Q: The target is a bacterial Cupin 2 domain-containing protein: MNIYDLPQLPLTEELVTNLLKNKNVRVERIISAGQTTDWYDQDETEFVILLQGNASLEFENKEVSLKQGETILINAHEKHRVSYTSSEPPCIWLCIFTK

The starting nanobody, numbered sequentially along its chain, is: QVQLVESGGGLVQPGGSLRLSCVASGFTVSEYQMNWFRQAPGKEREFVAGVTAKEGRAYYADSVKGRFTVSRDDAKNTVYLQMNSLKPEDTGVYYCKRSRPRVSSGLWGQGTQVTVSS

Predicted complex (target, then binder):
Amino acid sequence: MNIYDLPQLPLTEELVTNLLKNKNVRVERIISAGQTTDWYDQDETEFVILLQGNASLEFENKEVSLKQGETILINAHEKHRVSYTSSEPPCIWLCIFTK
Amino acid sequence: QVQLVESGGGLVQPGGSLRLSCVASGFTVSEYQMNWFRQAPGKEREFVAGVTAKEGRAYYADSVKGRFTVSRDDAKNTVYLQMNSLKPEDTGVYYCKRSRPRVSSGLWGQGTQVTVSS
Repeated sequence: MNIYDLPQLPLTEELVTNLLKNKNVRVERIISAGQTTDWYDQDETEFVILLQGNASLEFENKEVSLKQGETILINAHEKHRVSYTSSEPPCIWLCIFTK
Repeated sequence: QVQLVESGGGLVQPGGSLRLSCVASGFTVSEYQMNWFRQAPGKEREFVAGVTAKEGRAYYADSVKGRFTVSRDDAKNTVYLQMNSLKPEDTGVYYCKRSRPRVSSGLWGQGTQVTVSS
């Protein structure tokens, strides 16, 4: 698949595509367009790449903005949420989860 | 089919207590992060409390810390919200939600009304 191929817009909810899953690693493509999320506390370490769009992540003590091409490592048990995602263009996330 | 059903809301005086239940059907509640939200009239839904997948660690919004306790009963596939020392500001519809990372969409219950007034 082409990771930049978009679904039909507008999106009412994020689109999640599993790209790889084995016992050690899970890789997802996520497309969002204006959605924000709950606070989340996860057992996995997550490496995030924002391939398209603009987004912000809130952590307990900081907020991090991501532009296209930027990355962030989210350690296990770091509470976080998505506080902003752009709609035009939509955000394309590549998320890599490992233990 | 999957669903969440909240119950236990009602009218209570300030300082009172209520226990809300969220019964899950069609999936195992311990495999997901489960959150409580509330919505006051004319306001947006706000996060209240949650319990992590598997380990079941509780976490809370600052406005409810020390007053509310979230818990999960895996045998009953149910999440609870114990609300103590209730204030008029706690009035609203309380929703249970199944959550996952990076995704705002999820399974919501229909909500249960909590009204705190003298």

A: All structures and effects on binding described here come from computation, not from experiment.

Q: What does p.Arg102Ser do in the binder's CDR3?

A: Predicted affinity falls. Neither the starting design nor this mutant can be placed reliably on the target, so there are no contacts to explain the drop.

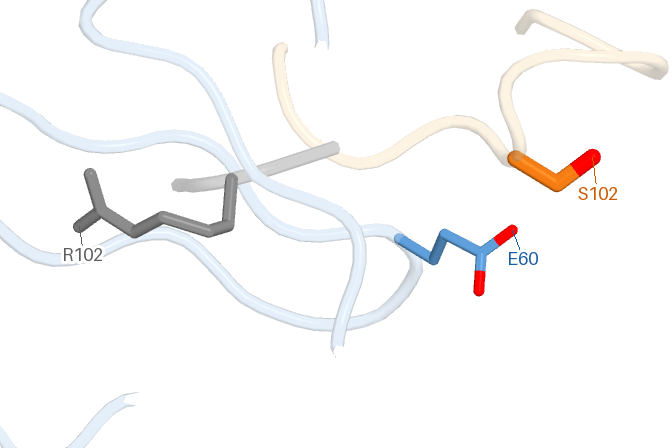
The p.Arg102Ser site near target Glu60, with the old binder laid onto the new pose, the old side chain gray, the new one orange and the target blue. Only one of the repeated predictions is pictured each time, with dashes for its possible hydrogen bonds; the text goes by what most predictions agree on, which may be fewer bonds.

Q: And p.Pro101Ala, next door?

A: It is predicted to be harmless, but brings no gain. The binding position stays uncertain with either residue, and the starting design remains the best so far.

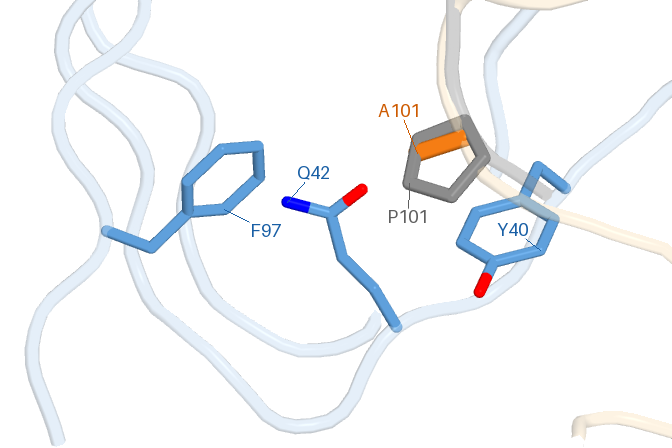
The p.Pro101Ala site with target Tyr40, Gln42 and Phe97.

Q: How does p.Arg102Glu fare?

A: It outperforms the starting design in silico and is carried forward. The binder now has a well-defined position, with Glu102 hydrogen-bonding to target His80. It also lies against target Glu46, despite their shared negative charge. Since serine does not help, removing arginine seems insufficient; glutamate's ability to reach His80 may be what counts.

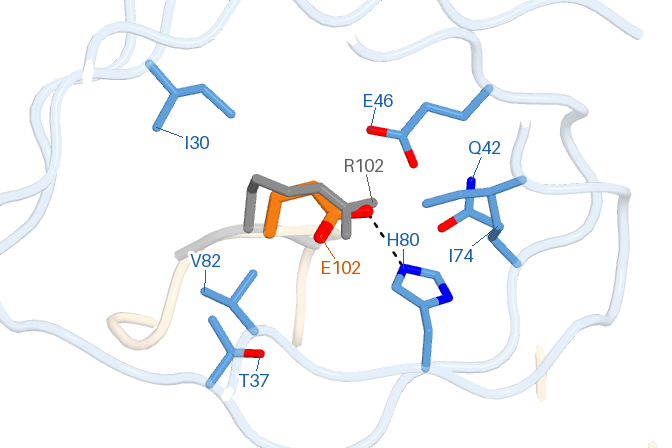
The p.Arg102Glu site with target Ile30, Glu46 and His80 among its neighbors.

Q: What about p.Val103Ser in CDR3?

A: Predicted affinity is much lower than for the best design so far. Valine rests against target Glu14 and Ile30, whereas the serine mutant has no dependable placement. A small polar side chain is probably a poor partner for the hydrophobic Ile30.

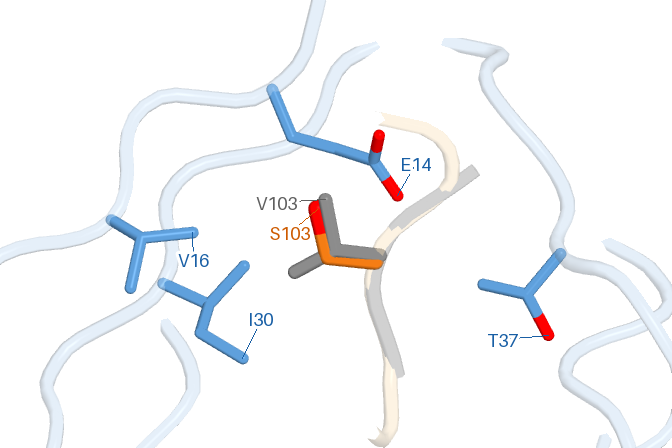
The p.Val103Ser site with target Glu14, Val16, Ile30 and Thr37.

Q: In CDR1, what comes of p.Gln33Asp?

A: It is expected to hurt. Gln33 hydrogen-bonds to the backbone of target Trp39 and Asp41 and leans on Tyr40; with aspartate, the pose becomes uncertain. Aspartate is shorter, lacks glutamine's hydrogen-bond donor and would bring negative charge toward an acidic loop, any of which could contribute.

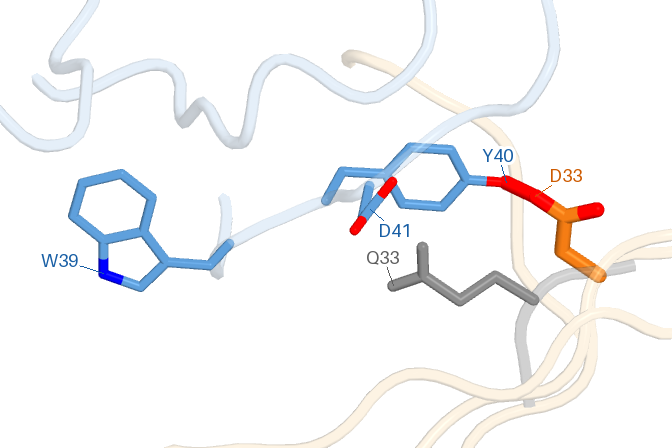
The p.Gln33Asp site with target Trp39, Tyr40 and Asp41.

Q: And p.Gln33Arg?

A: This mutant underperforms badly in silico. The model no longer settles on a pose, so opposite charge alone does not suit this acidic loop. The longer arginine presumably cannot reproduce glutamine's hydrogen bonds to the target backbone.

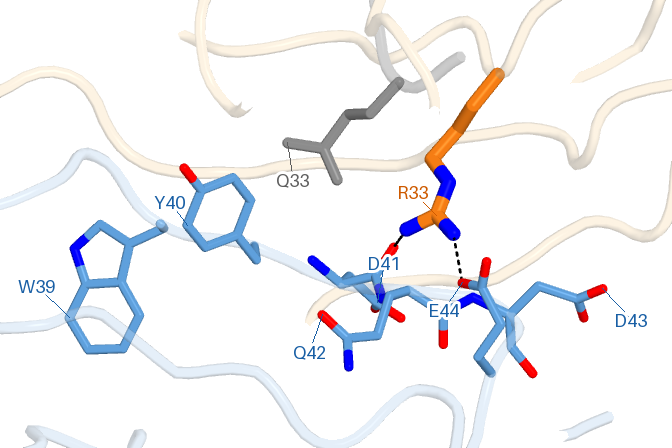
The p.Gln33Arg site with target residues Trp39 through Glu44.

Q: What happens with p.Ser99Phe in CDR3?

A: Predicted affinity falls sharply. Ser99 sits against target Tyr40, while the phenylalanine mutant cannot be positioned with confidence. Aromatic rings can pair well, but this one may be too bulky or rigid for the space.

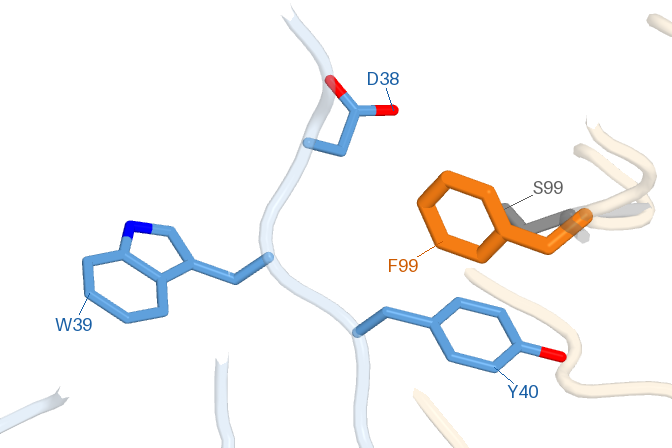
The p.Ser99Phe mutant laid onto the earlier pose, with target Asp38, Trp39 and Tyr40.

Q: What happens with p.Ser99Leu?

A: Predicted affinity rises, and Leu99 joins Glu102 in the best design so far. Leucine touches the same target residue as serine, Tyr40. It plausibly offers that ring more nonpolar surface, in a shape that fits where phenylalanine does not.

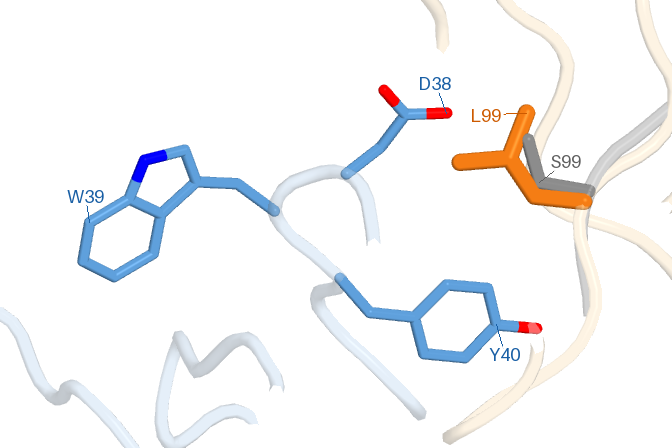
The p.Ser99Leu site with target Asp38, Trp39 and Tyr40.

Q: How does p.Lys97Leu fare, at the base of CDR3?

A: It is predicted to be very harmful. The binder's Lys97 forms a salt bridge with target Asp38. Leucine cannot pair with that charge, which may be why the mutant has no reliable pose.

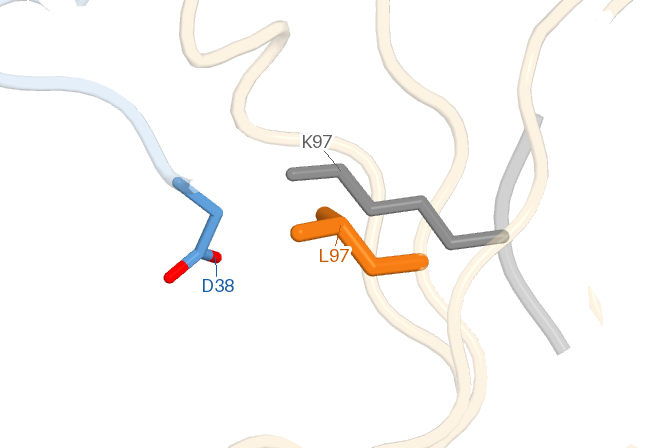
The p.Lys97Leu site with target Asp38.

Q: What about p.Ser105Val, further along CDR3?

A: Predicted affinity is far lower. Ser105 nestles against target Glu13, and its backbone hydrogen-bonds to Glu14; with valine, the placement is unresolved. Valine has the same backbone groups, so its branched, nonpolar side chain may crowd this polar spot or shift the loop.

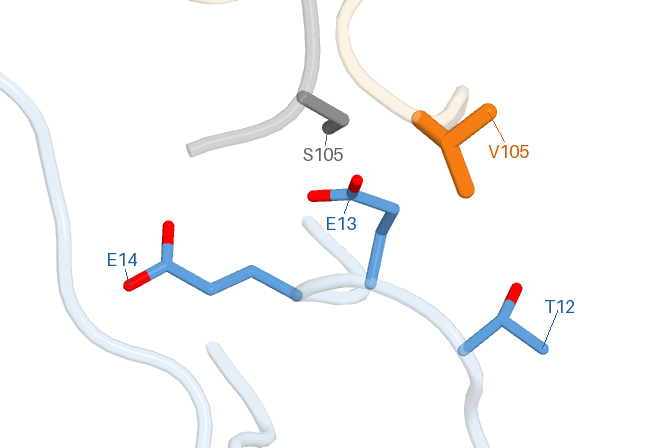
The p.Ser105Val site with target Thr12, Glu13 and Glu14.

Q: And p.Lys97Trp?

A: It is expected to hurt a great deal. Tryptophan cannot make the salt bridge to target Asp38, and again no clear pose emerges. Two uncharged replacements of different sizes both do poorly, suggesting that lysine's charge matters.

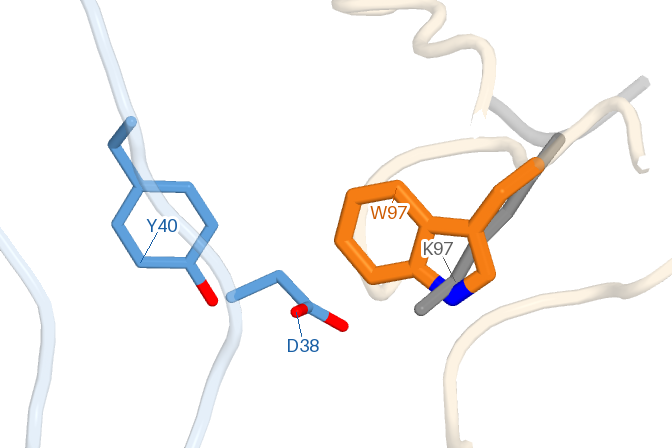
The p.Lys97Trp site with target Asp38 and Tyr40.

Q: What does p.Gln33Tyr do?

A: It underperforms by a wide margin in silico. Glutamine's contacts with target Trp39, Tyr40 and Asp41 give way to an uncertain placement. Acidic, basic and aromatic replacements all fall short, pointing to a need for glutamine's length and its amide, which both donates and accepts hydrogen bonds.

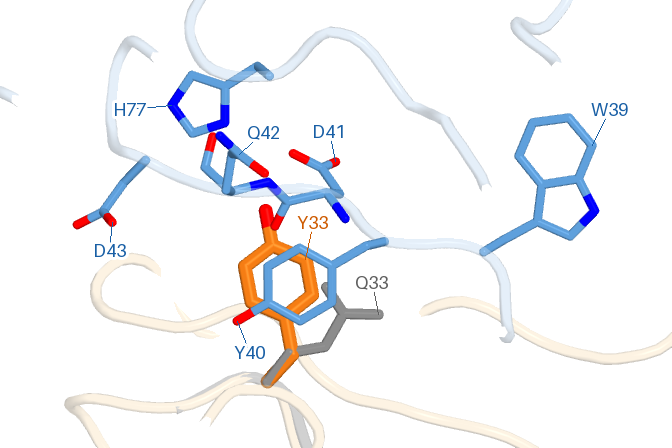
The p.Gln33Tyr mutant laid onto the earlier pose, with target Trp39 through Asp43 and His77.

Q: How about p.Pro101Thr?

A: Predicted affinity falls steeply. Proline lies against the rings of target Tyr40 and Phe97, and the threonine mutant lacks a trustworthy pose. Proline may supply both nonpolar contact and loop stiffness. The neutral result for alanine comes from a design with no defined pose, so it says little about this contact.

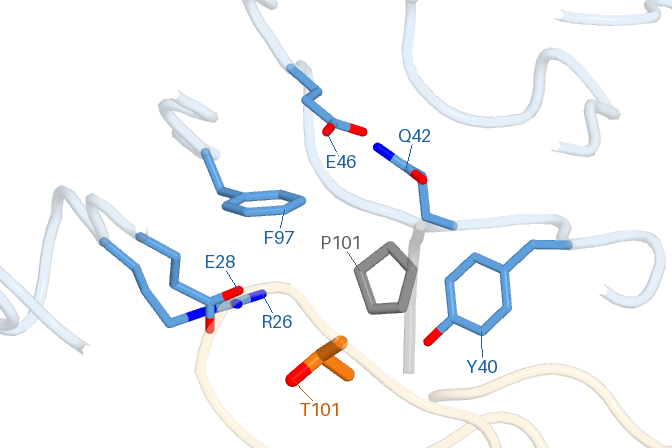
The p.Pro101Thr mutant laid onto the earlier pose, with target Tyr40, Gln42 and Phe97 among its neighbors.

Q: What comes of p.Ser104Gly in CDR3?

A: It is predicted to be strongly harmful. Ser104 hydrogen-bonds to target Glu14 through both side chain and backbone, and touches Thr37. With glycine the pose is undetermined, perhaps because the hydroxyl is gone and the loop is looser.

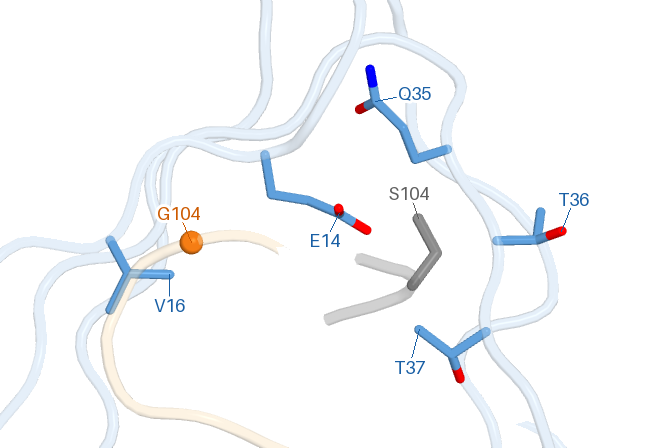
The p.Ser104Gly mutant laid onto the earlier pose, with target Glu14 and Thr37 among its neighbors.

Q: What comes of p.Ala53Gly in CDR2?

A: Predicted affinity rises greatly, and this mutant becomes the best design so far. Alanine has no consistent target contact, and glycine only grazes target Asp43, but nearby binder residues gain partners. Thr52 hydrogen-bonds to the backbone of target Asp41, the Lys54 backbone hydrogen-bonds to target Asp43, and Arg57 forms a salt bridge with that same aspartate. Glycine allows backbone angles that alanine resists, which probably lets CDR2 settle against this acidic loop.

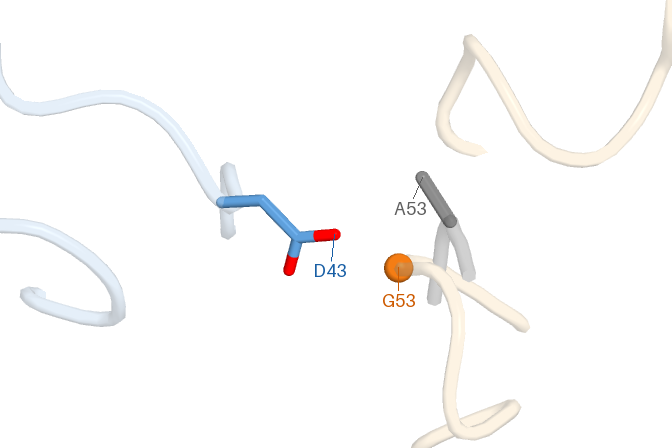
The p.Ala53Gly site with target Asp43.

Q: And p.Ser104Arg?

A: Predicted affinity is much lower. Serine's contacts with target Glu14 and Thr37 give way to an ill-defined pose, even though arginine could in principle pair with glutamate. Taken with the glycine result, this suggests the site needs a small side chain that can hydrogen-bond.

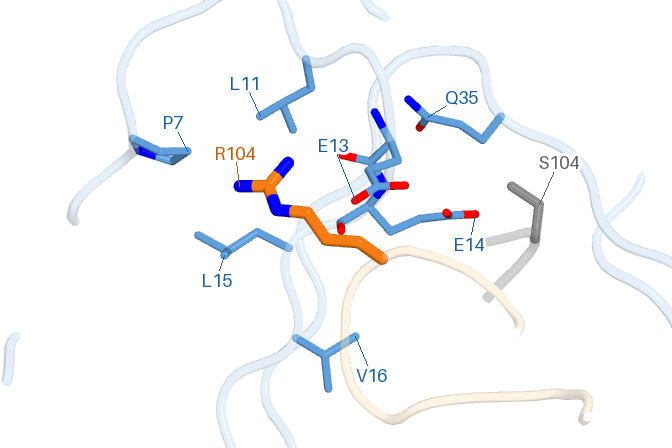
The p.Ser104Arg mutant laid onto the earlier pose, with target Glu13, Glu14 and Gln35 among its neighbors.

Q: Which design is best overall?

A: The one carrying p.Ala53Gly/p.Ser99Leu/p.Arg102Glu. It far outperforms the starting design in silico, and its interface is predicted with confidence. Its sequence is: QVQLVESGGGLVQPGGSLRLSCVASGFTVSEYQMNWFRQAPGKEREFVAGVTGKEGRAYYADSVKGRFTVSRDDAKNTVYLQMNSLKPEDTGVYYCKRLRPEVSSGLWGQGTQVTVSS

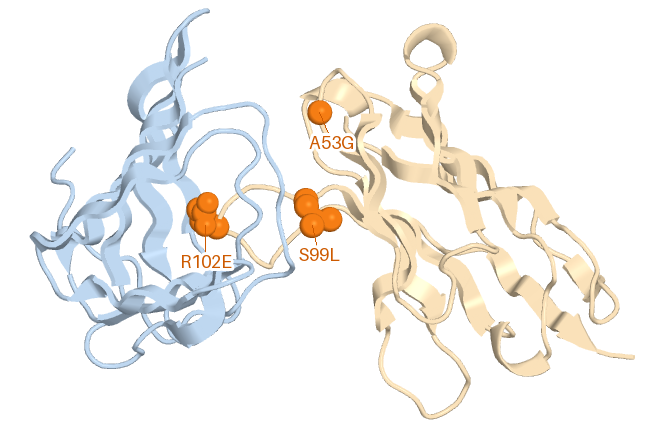
The final complex, with the target pale blue, the binder pale orange and the side chains that differ from the start as orange spheres.

Q: What does this target want from a binder?

A: The predictions favor charged and hydrogen-bonding partners for its acidic loops, alongside well-fitted nonpolar contacts.

Along the target loop from Asp38 to Asp43, they favor binder Lys97 for the salt bridge to Asp38, Gln33 for hydrogen bonds to the backbone, and Leu99 and Pro101 against Tyr40. Glycine at binder position 53 appears to let Thr52, Lys54 and Arg57 engage target Asp41 and Asp43.

Elsewhere they favor binder Glu102 reaching target His80, a nonpolar Val103 against target Val16 and Ile30, and small polar serines at 104 and 105 beside target Glu13 and Glu14. Binder Arg100 pairs with target Glu28, Tyr59 hydrogen-bonds to target Asp41, and framework Phe37 touches target Asp38, though no mutant tests these three.

The predictions argue against uncharged residues at binder position 97, aromatic bulk at 33 or 99, and small polar substitutes at 101 or 103. They also disfavor adding arginine just because the target is acidic: at 33 and 104, size and hydrogen-bond geometry appear to matter more than charge.